The target was an RNA-binding protein from the Terrabacteria group.

Target sequence: MNENTIYEMSLNNSPFNLIKLGSKTVELRLNDDKRKALKEGDYIKFTNLETQEQILVEVIKLNVFPDFKTLYTKYDPIAMGYTETDIVDYRDMEAYFSSDKQKQYGVLAIEIHLEREIKYGK

Starting antibody Fv, numbered sequentially along each chain: VH: QVQLVQSGAEVKETGESLNISCKVSGNSFTSDWISWVRQMPGNGLEWMGRIDLDFSDTNYRPSFQGHVTISADKSTSTAYLQWRSLKASDTAMYYCARFPNPFDLDPDDDDNLTIWGQGTMVTVSS VL: EIVMTQSPLTLPVTPGAPASISCRSSQSLPKGNIDPQFDWYLQKPGQSPQLLIYLTSQRDSGVPDRFSGSGSGTDFTLKISRVEAEDVGVYYCMQGLLGYDFGQGTRLEIK

Predicted structure:
């Protein structure tokens, strides 16, 4: 049975490179309709919006939470992309997804594993 | 395509209330954040705050918190900037803008760039 | 609040000459899961600001290739390889981490 799907998503340069380095292993999103279609074992092709570079990751685990406040209690900040000197605050995500929007859709932690870098023409 | 259309210029006196508007028209997304930006005469741009048009959640620059009120009407896709009691120092050009959300960026979506309103001049005489 | 410091604040340029505007943020812009927009805007006399460069280096549609942006961390630069009369106006950098902060503006003038 081969029902794994390749989804396309974008990232800005910093989180993209942290995934390539292997320190960022969890991507955070609103659990909107597009994200609700994801399944464990699927693949995501991330495109770096600045460089157009692409990487392929496998979805290892999907966890839904009522809000980022709760999600932040479950994951290592380094895995989410924070540095040792950053002040870790779930309100960082509220600047982009309002608390009522989080309540309506839920939020998603996407645990990922880097499969490969995609070269031009591949 | 998407446009931000602001209400007309205002001439007011100190102590009066004021409500100016920013209407989102054209093919817009349901989760638009609308920002207000102040430009005092001869000065640069200052972000004041923003509102989620769908949920009316707000985010203010601390220096503007309590000095203005940002609100929205989802049914008309309109954001508002409101003063309860104007001061002469409120004389400025006020822009609304839609700045892109980095989490809504999609390689297939070319409609993720900044859009500015035309501006609303507010003149407050003492 | 992130302070964006532009230099110079006034830039007189001979037509056809290059120009360079720097913008420095008071802190590094990427944080956690967030790498915010960093933009350059031009405000021509009597007009709303208009987008020139987004994502540090990407020209908006219709922006001539004489405009280029670069930078990372705290230091960003806008360059104009050959200034033309239509380039007159005030240039602003902007960052979008947890709100938006503009530089003070650089007024480009033809001398």
């Amino acid at each position: 049975m081969n029902e794994n799907t390749i989804y396309e998503m974008s990232l800005n340069n910093s989180p993209f490179n942290l995934i390539k380095l292997g320190s960022k292993t969890v991507e955070l999103r609103l659990n909107d309709d597009k994200r609700k279609a994801l399944k464990e074992g699927d693949y995501i092709k991330f495109t770096n919006l600045e460089t157009q570079e692409q990487i392929l990751v496998e979805v290892i685990k999907l966890n839904v939470f009522p809000d980022f406040k709760t999600l932040y209690t479950k994951y290592d900040p380094i895995a989410m992309g924070y540095t040792e000197t950053d002040i870790v605050d779930y309100r960082d995500m509220e600047a982009y997804f309002s608390s009522d929007k989080q309540k309506q859709y839920g939020v998603l932690a996407i645990e990922i594993h880097l499969e490969r870098e995609i070269k031009y023409g591949k | 395509q998407v446009q931000l259309v602001q209400s007309g210029a205002e001439v007011k006196e100190t102590g009066e209330s004021l409500n100016i508007s920013c209407k989102v028209s054209g093919n817009s997304f349901t989760s638009d954040w609308i920002s207000w930006v102040r430009q005092m005469p001869g000065n640069g741009l200052e972000w004041m705050g923003r509102i989620d048009l769908d949920f009316s959640d707000t985010n203010y620059r601390p220096s503007f918190q309590g000095h203005v009120t940002i609100s929205a009407d989802k049914s008309t896709s309109t954001a508002y900037l409101q003063w309860r009691s104007l001061k002469a120092s409120d004389t400025a050009m006020y822009y609304c803008a839609r700045f892109p959300n980095p989490f809504d960026l999609d390689p297939d979506d070319d409609d993720n760039l900044t859009i500015w309103g035309q501006g609303t001049m507010v003149t407050v005489s003492s | 609040e992130i302070v964006m410091t532009q230099s110079p604040l006034t830039l007189p340029v001979t037509p056809g000459a290059p120009a360079s505007i720097s913008c420095r943020s008071s802190q590094s812009l990427p944080k956690g899961n967030i790498d915010p927009q960093f933009d350059w805007y031009l405000q021509k006399p009597g007009q709303s600001p208009q987008l020139l460069i987004y994502l540090t280096s990407q020209r908006d549609s219709g922006v001539p290739d004489r405009f280029s942006g670069s930078g990372s961390g705290t230091d960003f630069t806008l360059k104009i390889s050959r200034v033309e009369a239509e380039d007159v106006g005030v240039y602003y950098c902007m960052q979008g981490l947890l709100g938006y902060d503009f530089g003070q503006g650089t007024r480009l003038e033809i001398k």

All structures and binding effects below were computed, and none is an experimental finding.

## Variant 1

In VH D52->P + VH D104->E, the original D52 (CDR-H2) had only grazed target K101, and D104 (CDR-H3) had no lasting contact. Making these swaps lowered predicted binding. VH E104 formed a salt bridge with target K101, but VH P52 made no steady contact, and VH D57 lost its hydrogen bond to target S98. Proline may have distorted CDR-H2, outweighing the new charge pair.

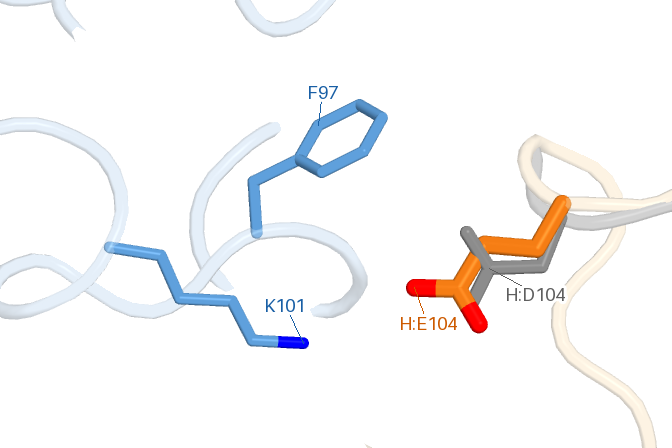
VH D104->E near target F97 and K101, with the old side chain gray, the new one orange and target residues blue. Dashes in these pictures mark polar contacts in a single prediction; some don't hold up in repeat predictions, and the text doesn't count them.

## Variant 2

VH F55->T + VL D35->Q replaced a CDR-H2 ring lying against target K101 and Q104, and a CDR-L1 aspartate engaging target N12 through P15. Relative to the parent sequence, this was a far poorer predicted binder. VH T55 packed on target D100 and K101, while VL Q35 lost target N13 and P15. The short aspartate probably suited the backbone there, at the start of a helix, better than glutamine.

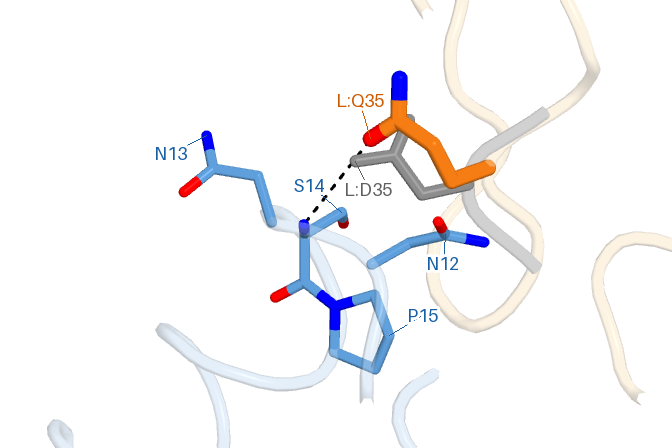
VL D35->Q beside target N12, N13, S14 and P15.

## Variant 3

VL K31->W + VL G32->H altered CDR-L1, where K31 had salt-bridged target D92 and contacted target Y82 and I87, and G32 had brushed target M80–Y82 and D86. The model expected binding to fall sharply. VL W31 hydrogen-bonded to target D92 and VL H32 packed on target Y82, but the salt bridge was gone. Lost charge pairing and added bulk were both plausible causes.

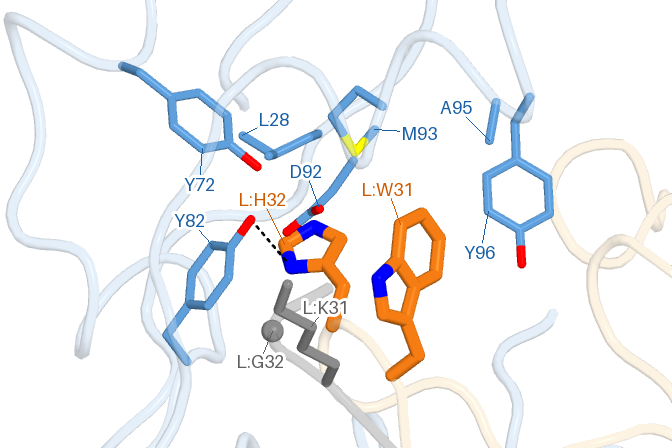
VL K31->W + VL G32->H near target Y82, D92 and Y96.

## Variant 4

Before VL N33->W + VL G96->E, N33 (CDR-L1) had hydrogen-bonded to target K24 and L28 and packed on target L28 and M93; the backbone of G96 (CDR-L3) had bonded to target Y96. Engineered into the parent sequence, the swaps greatly loosened predicted binding. The model could not place the antibody reliably, so crowding by the larger side chains remained conjecture.

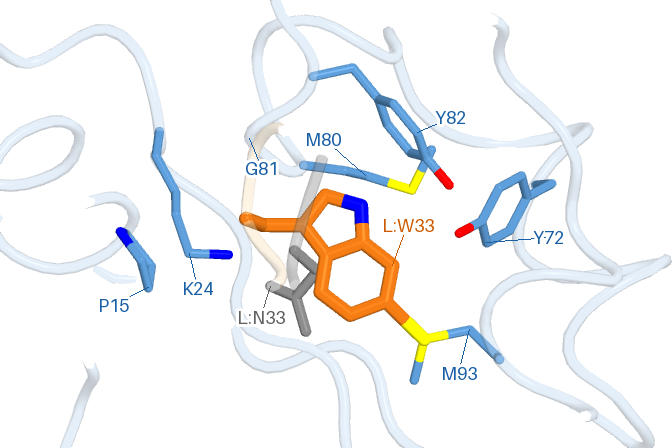
VL N33->W near target K24, Y72, Y82 and M93.

## Variant 5

Next came VH S31->K + VH F103->Y. S31 (CDR-H1) had scarcely reached target K101, whereas F103 (CDR-H3) had rested against target R29, M93, Y96 and F97. The pair worsened modelled binding. VH K31 found no steady partner, and VH Y103 retained only target Y96 and F97. The added hydroxyl may have fitted poorly in this largely hydrophobic site.

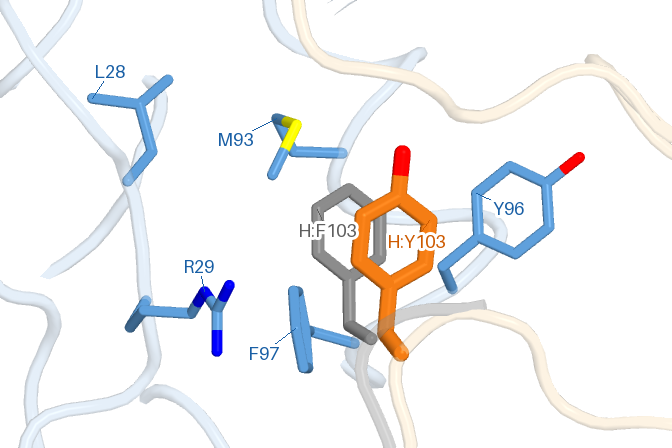
VH F103->Y among target R29, M93, Y96 and F97.

## Variant 6

VH F103->E + VL I34->M changed the same phenylalanine and a CDR-L1 isoleucine packed on target D92, M93 and Y96. With these swaps, predicted binding went down steeply. No dependable pose emerged, although burying a carboxylate among nonpolar side chains would likely have been costly.

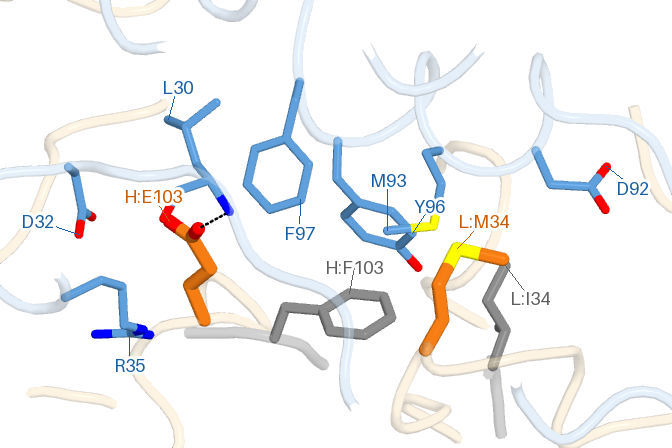
VH F103->E + VL I34->M near target M93, Y96 and F97.

## Variant 7

VL I34->L + VL Q58->P paired that isoleucine with a CDR-L2 glutamine hydrogen-bonded to the backbone of target E50. The result was a poorer predicted binder than the parent sequence. VL L34 lost target M93, and VL P58, which cannot donate a hydrogen bond, merely packed on target E50. Either loss could have contributed.

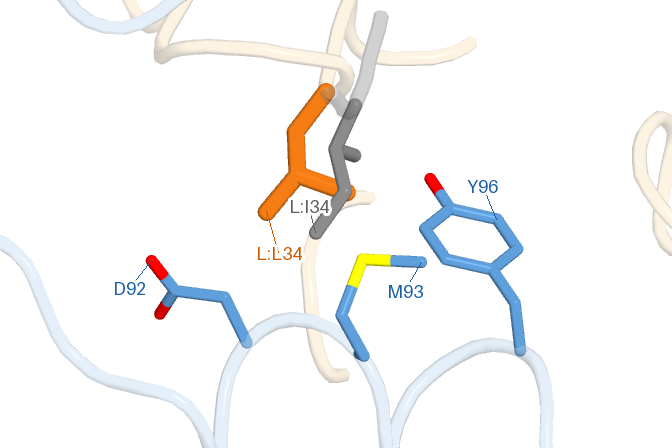
VL I34->L against target D92, M93 and Y96.

## Variant 8

In VH W33->F + VL K31->R, the CDR-H1 tryptophan had only skimmed target A95 and Y96, while the lysine had contacted target Y82, I87 and D92. The model expected binding to rise, and this variant became the parent sequence. VH F33 packed on target Y96, F97 and S98, VL R31 kept only the D92 salt bridge, and VH T30 gained target D32, K101 and Y105. The smaller ring may have let VH settle closer, though neither swap was tested alone.

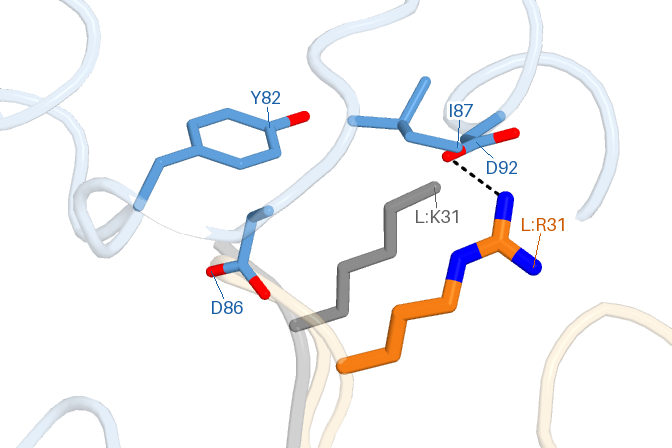
VL K31->R near target Y82, D86, I87 and D92.

## Variant 9

VH S31->L + VL L55->N replaced a serine now lying against target F97 and a CDR-L2 leucine packed on target L49. Introduced into the parent sequence, they markedly weakened predicted binding. VH L31 had no stable contact, VL N55 only brushed target E50, and VH T30 lost target D32 and Y105. A polar amide was presumably a poor substitute in the leucine–leucine contact.

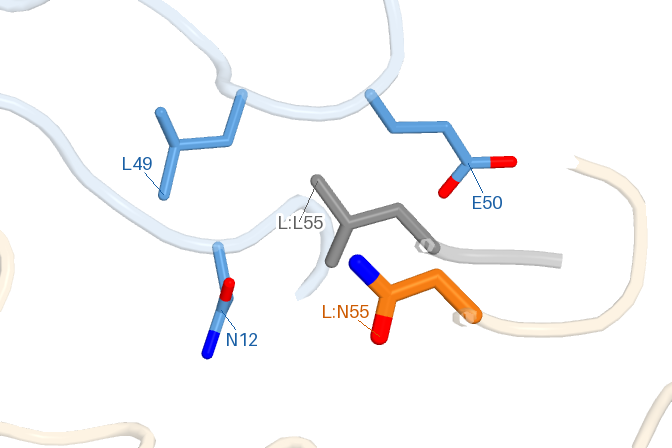
VL L55->N near target N12, L49 and E50.

## Variant 10

VL D35->L + VL S57->T involved the aspartate bonded to target N12, N13 and S14, and a CDR-L2 serine at the margin of target E50. Together they made modelled binding much worse. VL T57 packed on target E50, but VL L35 merely leaned on target N12. As with glutamine, the likely cost was losing a compact acceptor for the target's backbone amides.

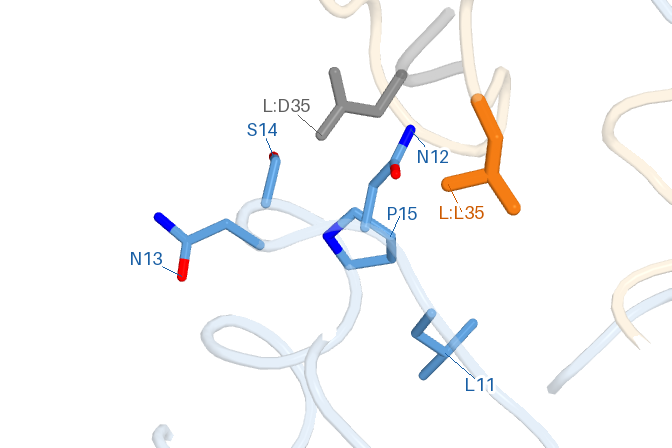
VL D35->L beside target N12, N13, S14 and P15.

## Variant 11

VH P102->A + VL P36->L removed a CDR-H3 proline packed on target Y96 and a CDR-L1 proline just reaching target N12. Once they were made, predicted binding dropped heavily. The pose was too uncertain for contacts to explain this, but both prolines may have held their loops in shape.

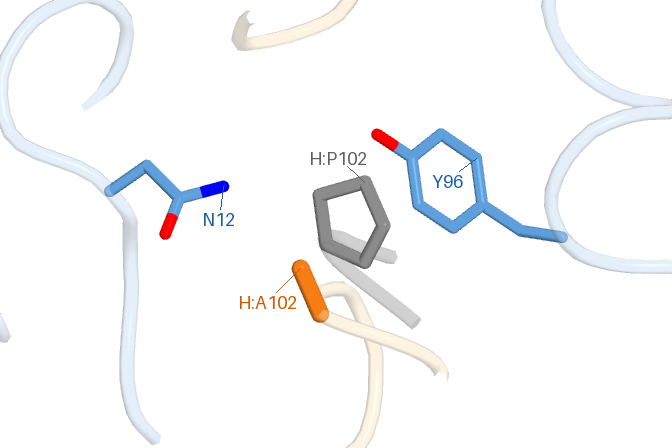
VH P102->A near target N12 and Y96.

## Variant 12

VH P102->R + VH F103->L changed neighbors that had both packed on target Y96, with F103 also contacting target R29, M93 and F97. Compared with the parent sequence, this was a much weaker predicted binder. VH R102 left target Y96, barely reaching target N12 and L49, and VH L103 kept only target Y96 and F97. CDR-H3 apparently rearranged, and a new salt bridge from VH D104 to target R29 did not compensate.

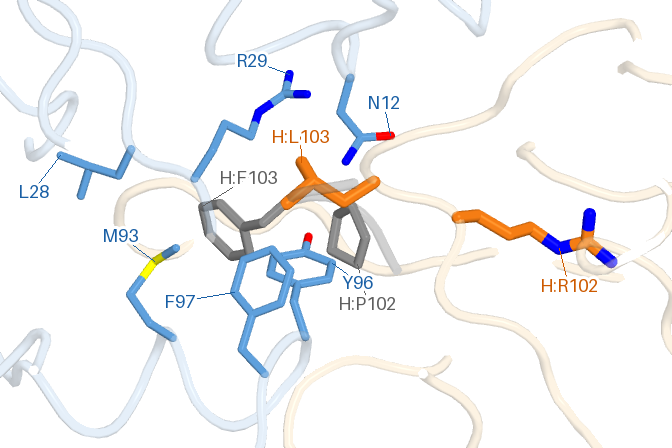
VH P102->R + VH F103->L near target R29, M93, Y96 and F97.

## Variant 13

In VH D54->E + VL Q58->N, the CDR-H2 aspartate had hardly touched target K101, and the glutamine had bonded to and packed on target E50. Binding was expected to rise, and both swaps passed into the parent sequence. VH E54 salt-bridged target K101 and hydrogen-bonded to and packed on target Y105, while VL N58 preserved the E50 contacts. The glutamate's extra reach was the likelier, though unisolated, cause.

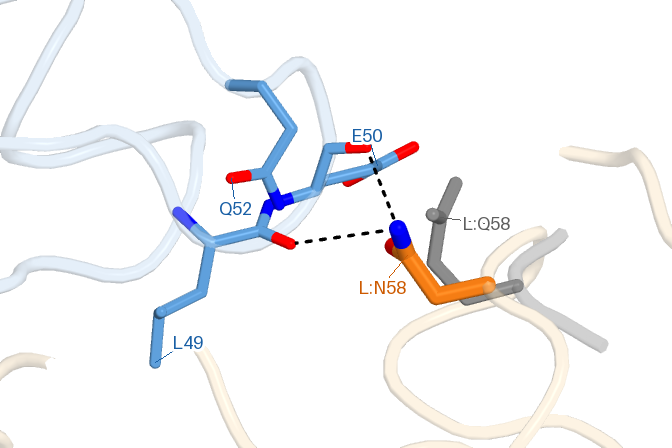
VL Q58->N near target L49, E50 and Q52.

## Variant 14

VH P102->Y + VL G32->S replaced the proline on target Y96 and a glycine whose backbone now bonded to target D86. Built into the parent sequence, they substantially loosened predicted binding. VL S32 added a hydrogen bond to target D86, but VH Y102 left target Y96, and VH L105 lost its packing on target S10 and L11. This again suggested that the proline organized CDR-H3.

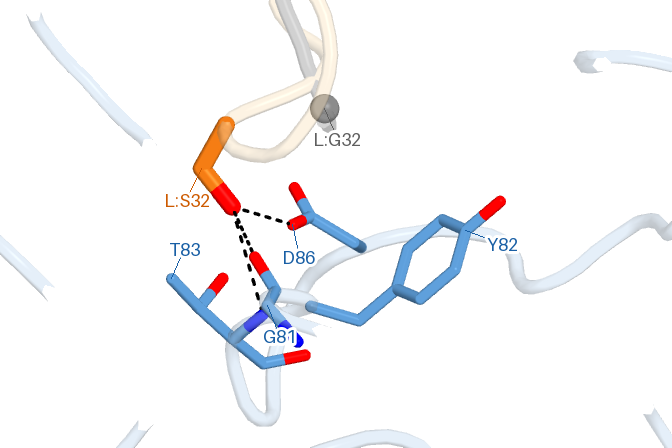
VL G32->S near target G81, Y82, T83 and D86, with the old binder overlaid on the new pose.

## Variant 15

In VH D57->E + VL N33->I, the CDR-H2 aspartate had hydrogen-bonded to target S98 beside the like-charged target D100, and the asparagine had bonded to target Y72 and Y82. The pair greatly worsened modelled binding. VH E57 lost the S98 bond and remained near target D100, and VL I33 traded its hydrogen bonds for packing on target L28, M80 and M93. The added nonpolar contact probably did not repay the lost polar bonds.

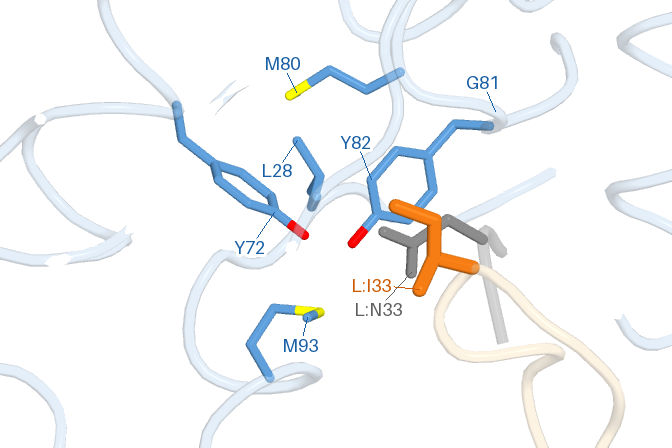
VL N33->I among target Y72, M80, Y82 and M93.

## The final design and the target's preferences

The best design was variant 13, carrying VH W33->F + VH D54->E + VL K31->R + VL Q58->N. Its modelled interface was confident, and its predicted binding far exceeded that of the start.

Final sequence: VH: QVQLVQSGAEVKETGESLNISCKVSGNSFTSDFISWVRQMPGNGLEWMGRIDLEFSDTNYRPSFQGHVTISADKSTSTAYLQWRSLKASDTAMYYCARFPNPFDLDPDDDDNLTIWGQGTMVTVSS VL: EIVMTQSPLTLPVTPGAPASISCRSSQSLPRGNIDPQFDWYLQKPGQSPQLLIYLTSNRDSGVPDRFSGSGSGTDFTLKISRVEAEDVGVYYCMQGLLGYDFGQGTRLEIK

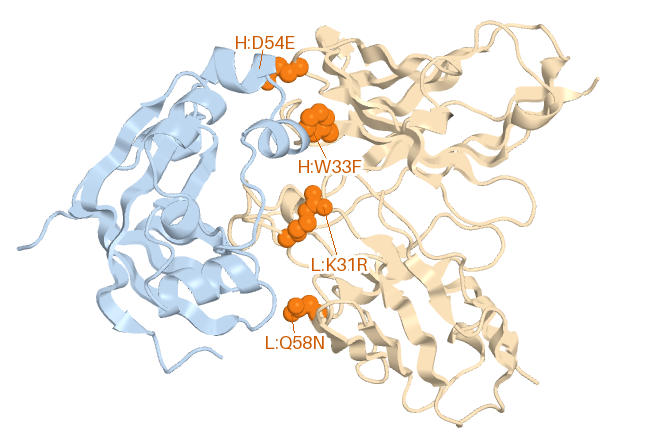
The whole final complex, with the target pale blue, the binder pale orange and side chains that differ from the start as orange spheres.

Because swaps came in pairs, preferences at individual positions remained inferences. The predictions favored hydrophobic packing around target M93, Y96 and F97, supplied by phenylalanine at VH 33 and 103, proline at VH 102 and isoleucine at VL 34, with leucine at VL 55 covering target L49. Around this core, they favored glutamate at VH 54 for target K101 and Y105, and the CDR-H3 aspartates for target R29, K34 and R35. Short polar side chains suited the hydrogen-bonding sites: aspartate at VL 35 for target N12–S14, aspartate at VH 57 for target S98, and asparagine at VL 33 for target Y72 and Y82 and at VL 58 for target E50. Arginine was accommodated at VL 31, although its D92 salt bridge was not evident in the final model.

The predictions argued against replacing VH P102 or F103, adding bulk to CDR-L1, placing polar groups against the hydrophobic patches, and exchanging hydrogen-bonding side chains for nonpolar ones.